# A nanobody against the strand face of ribosomal protein S11

The surface covered by this nanobody was a set of strands on ribosomal protein S11 from Gelidiales, together with the adjoining loops and the edge of a helix. It presented aromatic and aliphatic side chains interspersed with polar ones. Every structure and outcome described here was computed, and none was measured in an experiment.

Target sequence: MTNINYSKSLLLKVYFQPTNILFTLTFLEGSIVFWTSVGMWKIRGTKKLTLAAIEIALKAIFKKVAQLNCKFLHIELCGFNKNKKTITKLLKSGSTKIRSISDKTSNPHNGCRKKKSRRI

Starting nanobody: ELQLVESGGGLVQAGGSLTVSCAASGFTFNIGYMGWSRQAPGKERELVAAIDKRGRTHYADTVKGRFTISRDNAKNTLYLQMNSLKPEDTAMYYCAALKNVRIGGYPNFKVYWGQGTQVTVSG

Here is the predicted structure of the unmutated complex.
């Protein structure tokens, strides 16, 4: 296993699901550092995502990013969720180390579809 | 579906060692990441160690040099060797796996957790 230097860049992958949003934080080579989700461990009896739960999850992520003191943070978005626009805005304001935000949804070039995945 | 069962927890004296393990069963294909998290009463769950499919590891600063994560892909078993244990290491230890899946036609993960195994370190 290679030694991972905290001055290296981080990759935050945001996986949108119909009733949840999963976050994985890795170094660029793929080594996992942290993961969390909006609704995974707090919600019993409901599948709806709330703004408060989203903000808690994002705070946990950016706390971890700050602790790691990375060179740059790259963000990749994948999938669709009604909160995607809101979360993208919150992500952009979450750290000064952000170098890129890209949408890696597997079907971004289906020209007959709504423009959700193409707005980034 | 994928199931995770932890074992090996118990009571151990400060300075001692303990190995916890996590057996994965069911559909074990496409597990990209596995890891150990722990939660002490009244505290947030914290990632302790993680390992990817290629064996690359990461450790929380609080356990570096004392804990070793390893993965036996043939047995679908995850291990955490814990040395030089301190009372602060007392917690419920949870195994997690992030399995590659597709949701709505795009790449995603499904997160699986075990039920946890208690590790108690006394002075």

Residues are numbered sequentially along each chain, without an antibody numbering scheme. In the starting model, binder Tyr33, Leu47, Ala50, Arg56 and His58 covered the target from Glu29 to Trp35, and framework Trp113 lay against target Met40. The long CDR3 loop stretched from target Trp35 and Leu22, across Tyr15 and Gln17, to Phe80 and Thr105. Each mutant was made from the best design at that point, the current lead, and compared with it. All replacements were in the binder.

## CDR2, CDR3 and the target strands

The His58Asn/Phe109Leu mutant was predicted to bind better than the start and became the current lead. In CDR2, Asn58 touched target Val33 as the histidine had. In CDR3, Leu109 retained the phenylalanine's contacts with target Tyr15 and Leu22 and its backbone hydrogen bond to Gln17, but no longer reached Thr24. A smaller hydrophobic side chain may have settled more comfortably there, although no new contact explained the gain and neither replacement was tested alone.

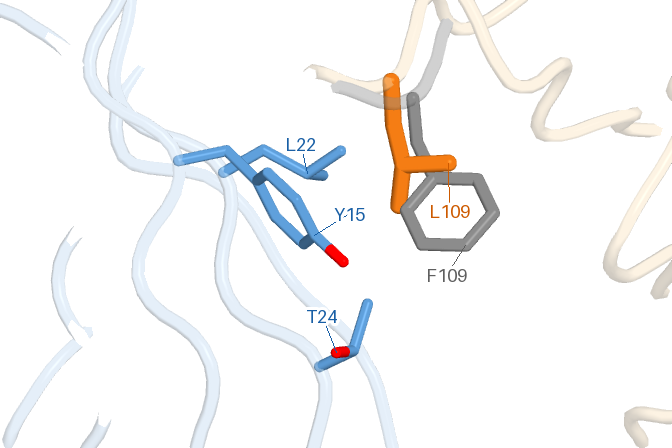
Phe109Leu is shown beside target Tyr15, Leu22 and Thr24, with the old side chain in gray, the new one in orange and target residues in blue. These views use one predicted model apiece and draw its polar contacts as dashes; a bond that most other predictions lack is treated as absent in the text.

Pro107Leu/Asn108Met ranked far worse and was dropped. Binder Pro107 had rested against target Cys78, while Asn108 had contacted target Tyr15 and Gln17 and hydrogen bonded to Gln17 and the Phe16 backbone. The mutant could not be placed reliably on the target. Methionine cannot reproduce an amide's hydrogen bonds, and leucine lacks proline's restraint on the backbone, so either change could have unsettled the loop.

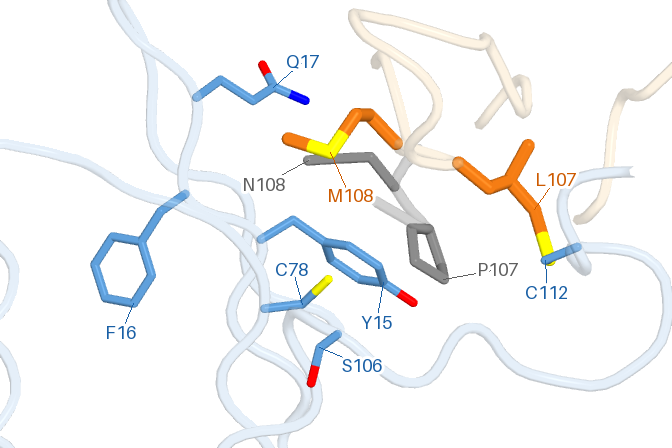
Pro107Leu/Asn108Met is shown with target Tyr15, Phe16, Gln17 and Cys78.

With Arg102Tyr, predicted affinity was essentially unchanged, and the current lead stayed. This CDR3 arginine had only grazed target Pro108, and the tyrosine found no consistent partner. Exchanging a charge for a ring probably mattered little because so little of either side chain was engaged.

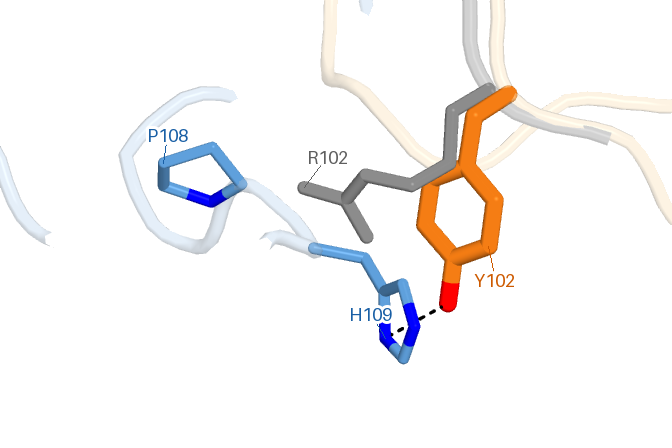
Arg102Tyr is shown near target Pro108 and His109.

Arg56Asn/Leu109Glu was predicted to bind far worse and was not kept. Binder Arg56 had lain against target Glu29 and Ser31, with a hydrogen bond to the Glu29 backbone, and Leu109 had covered target Tyr15 and Leu22. No dependable binding geometry emerged for the mutant. Burying a carboxylate against those nonpolar surfaces would be costly, which makes Glu109 a plausible cause, but shortening the side chain at position 56 may also have contributed.

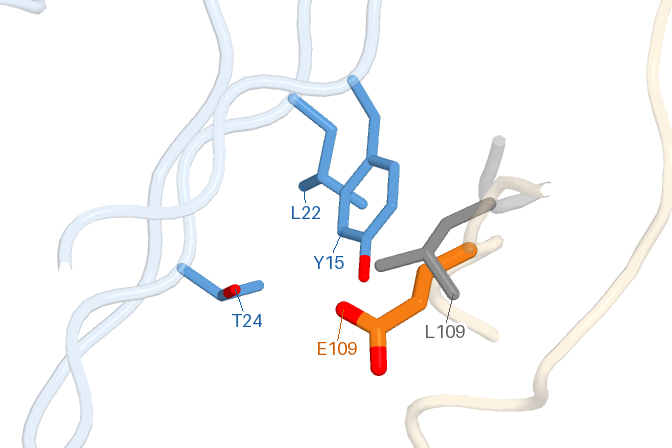
Leu109Glu is shown with target Tyr15, Leu22 and Thr24.

Gly105Leu ranked about level with the current lead, which kept its glycine. That CDR3 residue had made only glancing contact with target Ser106 and Pro108, and the leucine formed no lasting contact. The loop apparently had room for the extra bulk, but offered it nothing useful to lie against.

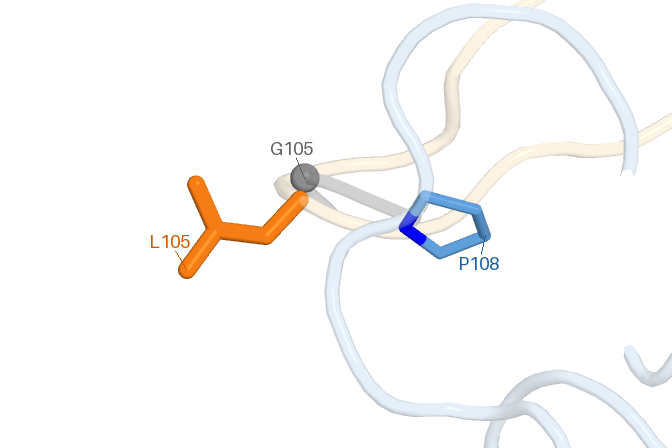
Gly105Leu is shown near target Pro108.

For Asn108Phe, predicted affinity fell steeply, and the asparagine was retained. Where the amide had hydrogen bonded to target Gln17 and the Phe16 backbone, the phenyl ring could make no equivalent bonds, and the nanobody no longer had a well-defined position on the target. This single replacement showed that position 108 mattered in its own right, probably because a compact polar group suited the exposed backbone of the target strand.

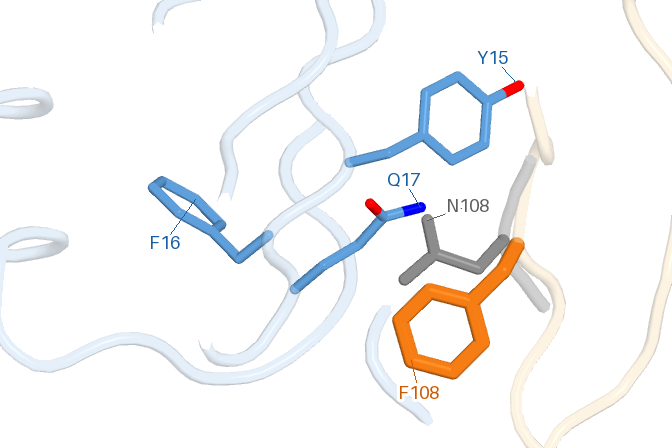
Asn108Phe is shown beside target Tyr15, Phe16 and Gln17.

## The base of CDR3, near target Leu22 and Trp35

Val111Glu ranked better and was carried forward as the current lead. The valine had simply touched target Leu22. Glutamate preserved that contact and added hydrogen bonds to target Trp35 and Ser37. It seemed to suit the mixed chemistry of this patch, since its methylene groups can lie against a leucine while its carboxylate accepts hydrogen bonds from an indole NH and a serine hydroxyl.

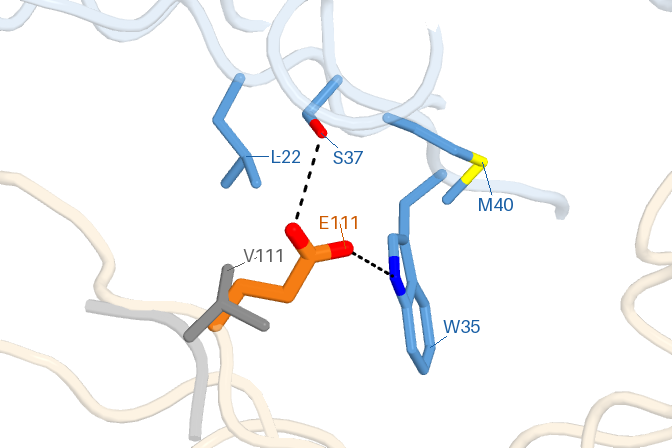
Val111Glu is shown with target Leu22, Trp35, Ser37 and Met40.

Glu111Ala was predicted to bind far worse, so the glutamate stayed. Alanine lost the hydrogen bonds to target Trp35 and Ser37 as well as the contact with Leu22. Elsewhere, binder Asn108 lost its close packing against target Gln17, and a new salt bridge between binder Arg56 and target Glu29 did not make up the difference. A methyl group was presumably too short to provide even the nonpolar contact that valine had made.

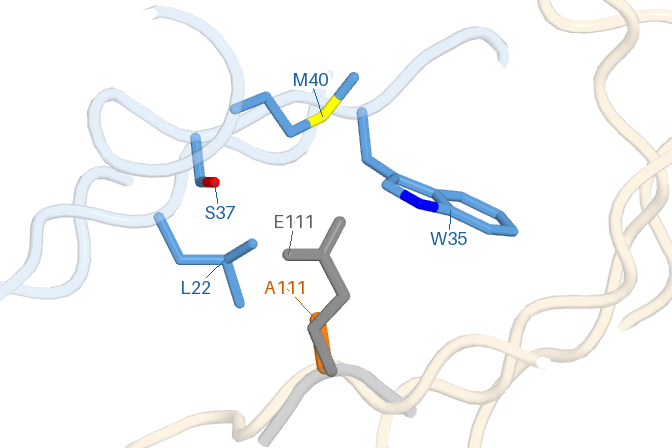
Glu111Ala is shown with target Leu22, Trp35, Ser37 and Met40.

The Leu98Ile/Gly105Ser mutant ranked worse and was set aside. Binder Leu98 had spanned target Leu22 and Trp35, whereas isoleucine reached only Trp35, and binder Arg56 lost its hydrogen bond to the target Glu29 backbone. New contacts also appeared: binder Ser105 met target Pro108, binder Arg45 met target Met40, and binder Asn58 hydrogen bonded to target Lys64. Since position 105 had tolerated leucine, the altered branching at position 98 was the likelier cause, though the pair did not isolate it.

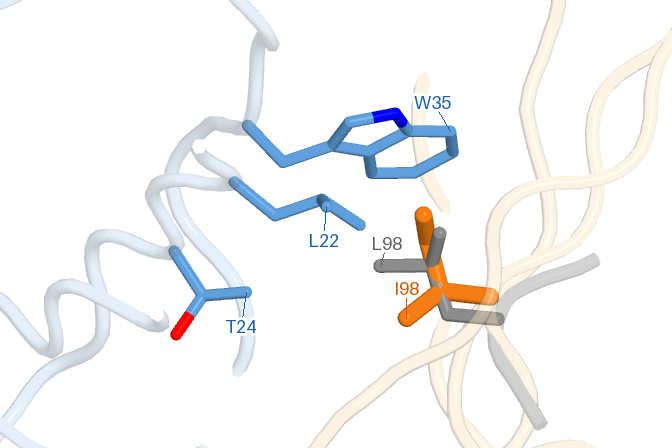
Leu98Ile is shown beside target Leu22, Thr24 and Trp35.

## Along the CDR3 loop

Arg102Val made no appreciable difference to the ranking and was not adopted. In the current lead, the arginine brushed target Asn110 and Gly111, while the valine leaned against target Lys115. This exchange along the target's C-terminal stretch seemed too peripheral to matter.

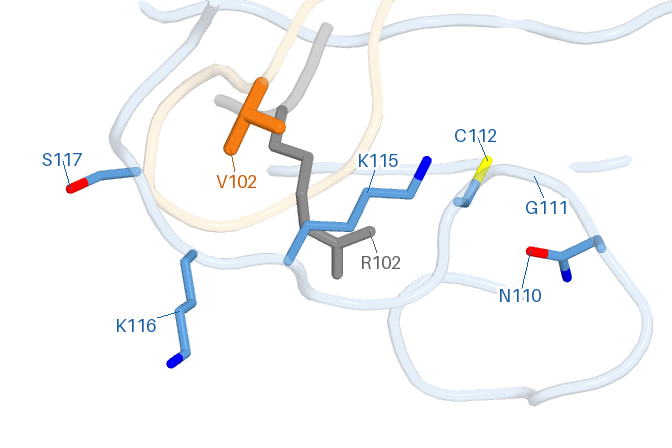
Arg102Val is shown with target residues including Asn110, Gly111 and Lys115.

With Arg102Glu/Asn108Tyr, predicted affinity fell, and the current lead was unchanged. Binder Glu102 had no persistent contact. Tyr108 lay against target Gly79, giving up the asparagine's interactions with target Tyr15, Phe16 and Gln17. Binder Ile103 also lost touch with target Gln17, as did binder Glu111 with target Leu22. The earlier single replacements pointed to position 108 as the probable cause, although an effect of the charge reversal at 102 could not be excluded.

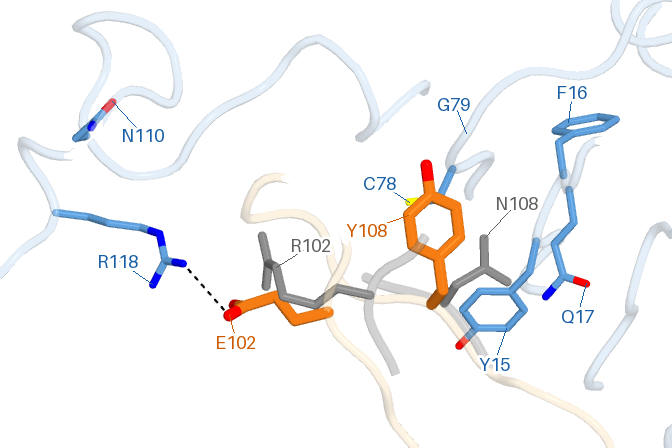
Arg102Glu/Asn108Tyr is shown with target residues including Tyr15, Phe16, Gln17, Gly79 and Asn110.

Leu98Phe/Asn108Phe ranked far worse and was discarded. Binder Leu98 had fitted against target Leu22 and Trp35, and Asn108 had bonded to target Phe16 and Gln17, but the mutant gave no trustworthy complex in which to examine the new rings. Asn108Phe alone had been similarly damaging in an earlier lead, so this result said little about phenylalanine at position 98.

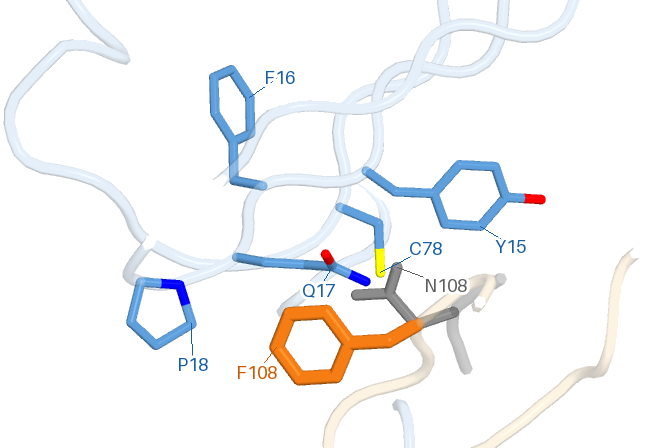
Asn108Phe is shown with target Tyr15, Phe16, Gln17, Pro18 and Cys78.

## CDR1 and the CDR3 contact surface

Gly32Glu was predicted to bind better and became the current lead. Neither residue at this CDR1 position made sustained contact with the target. In fact, binder Arg56 lost its hydrogen bond to the target Glu29 backbone, and binder Glu111 lost its contact with target Leu22, so the contacts did not explain the gain. A less flexible CDR1 or long-range attraction to this lysine-rich target might have helped, but both are conjecture.

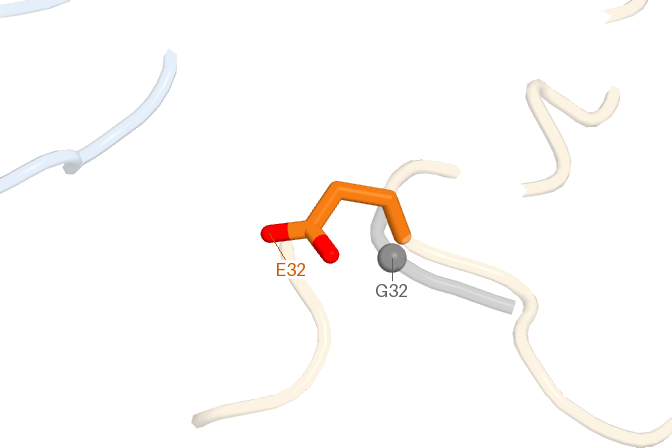
Gly32Glu is shown with no target residue close enough to be drawn.

Leu109Ile left predicted affinity about where it was, and the leucine was kept. Isoleucine made the same contacts with target Tyr15 and Leu22 and the same backbone hydrogen bond to Gln17. Binder Arg56 regained its bond to the target Glu29 backbone, and target Leu22 recovered contact with binder Glu111 while losing binder Leu98. Either aliphatic shape appeared adequate for this patch.

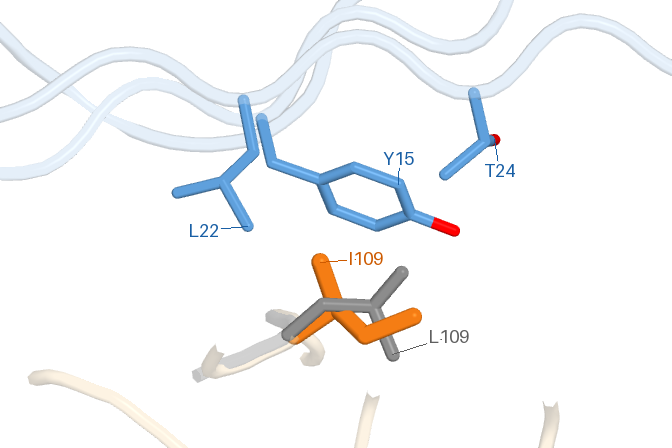
Leu109Ile is shown beside target Tyr15, Leu22 and Thr24.

Arg102Ser ranked much the same as the current lead and was not taken forward. Neither side chain held a stable contact with the target, consistent with a position that contributed little to the interface.

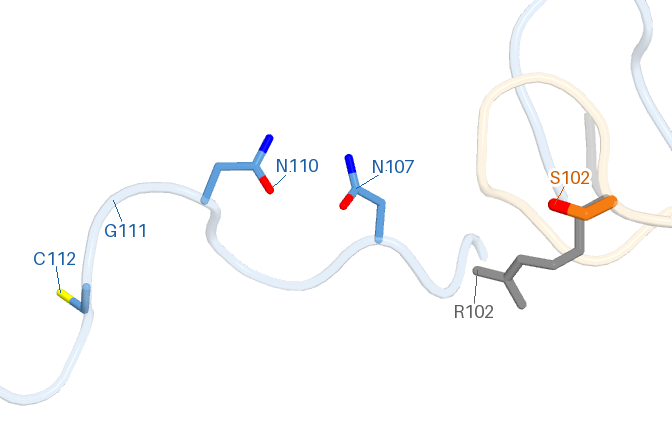
Arg102Ser is shown near target Asn107, Asn110, Gly111 and Cys112.

The Tyr106Arg mutant was predicted to bind about equally well, and the tyrosine remained. Arginine lay against target Phe80 and Thr105, as the tyrosine had, and added a hydrogen bond to the Thr105 backbone. Its long chain and flat guanidinium group could plausibly stand in for the ring, with the extra bond offset by the cost of removing water from a charge.

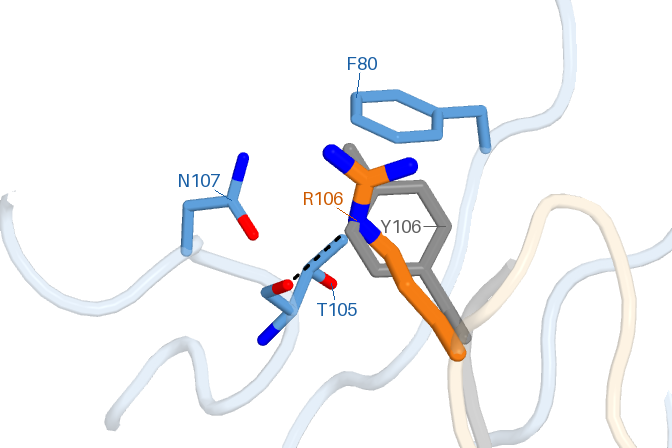
Tyr106Arg is shown with target Phe80, Thr105 and Asn107.

## The interface as a whole

The best design overall carried Gly32Glu/His58Asn/Phe109Leu/Val111Glu. It ranked far better than the start, and its interface was predicted with confidence.

Final nanobody: ELQLVESGGGLVQAGGSLTVSCAASGFTFNIEYMGWSRQAPGKERELVAAIDKRGRTNYADTVKGRFTISRDNAKNTLYLQMNSLKPEDTAMYYCAALKNVRIGGYPNLKEYWGQGTQVTVSG

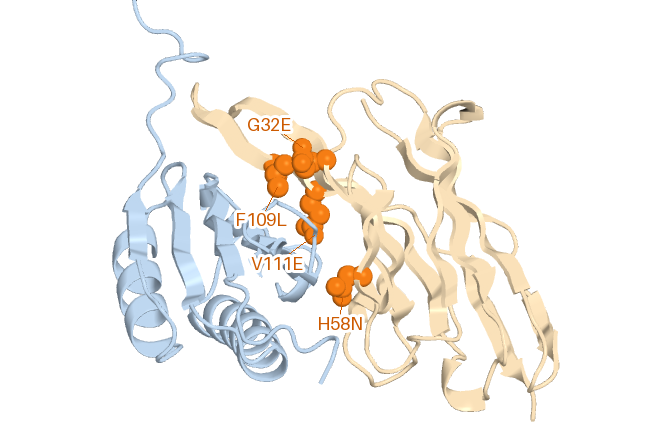
The final complex is shown with the target in pale blue, the binder in pale orange and the side chains that differ from the start as orange spheres.

The predictions favored a CDR3 that combined well-placed polar groups with medium-sized hydrophobic side chains. Asparagine was preferred at binder position 108, where it bonded to target Gln17 and the Phe16 backbone. Leucine or isoleucine suited position 109, over target Tyr15 and Leu22. At position 111, glutamate outranked valine and alanine, and its hydrogen bond to target Ser37 persisted in the final model. Leucine was the best-supported choice at position 98, between target Leu22 and Trp35, although it was only ever replaced in double mutants.

Around these positions, binder Tyr33, Leu47, Ala50 and Ala96 gathered on target Trp35, and framework Glu44 and Trp113 met target Trp41 and Met40, respectively. None of them was varied. Binder Glu32 was favored without a direct contact, and Asn58 only in combination with Leu109. Positions 102 and 105 tolerated the single replacements tried, and position 106 accepted either tyrosine or arginine against target Phe80 and Thr105.

The predictions argued most directly against phenylalanine at binder position 108 and alanine at 111. With less certainty, because the evidence came from double mutants, they also argued against other bulky residues at 108, a negative charge at 109 and a β-branched side chain at 98.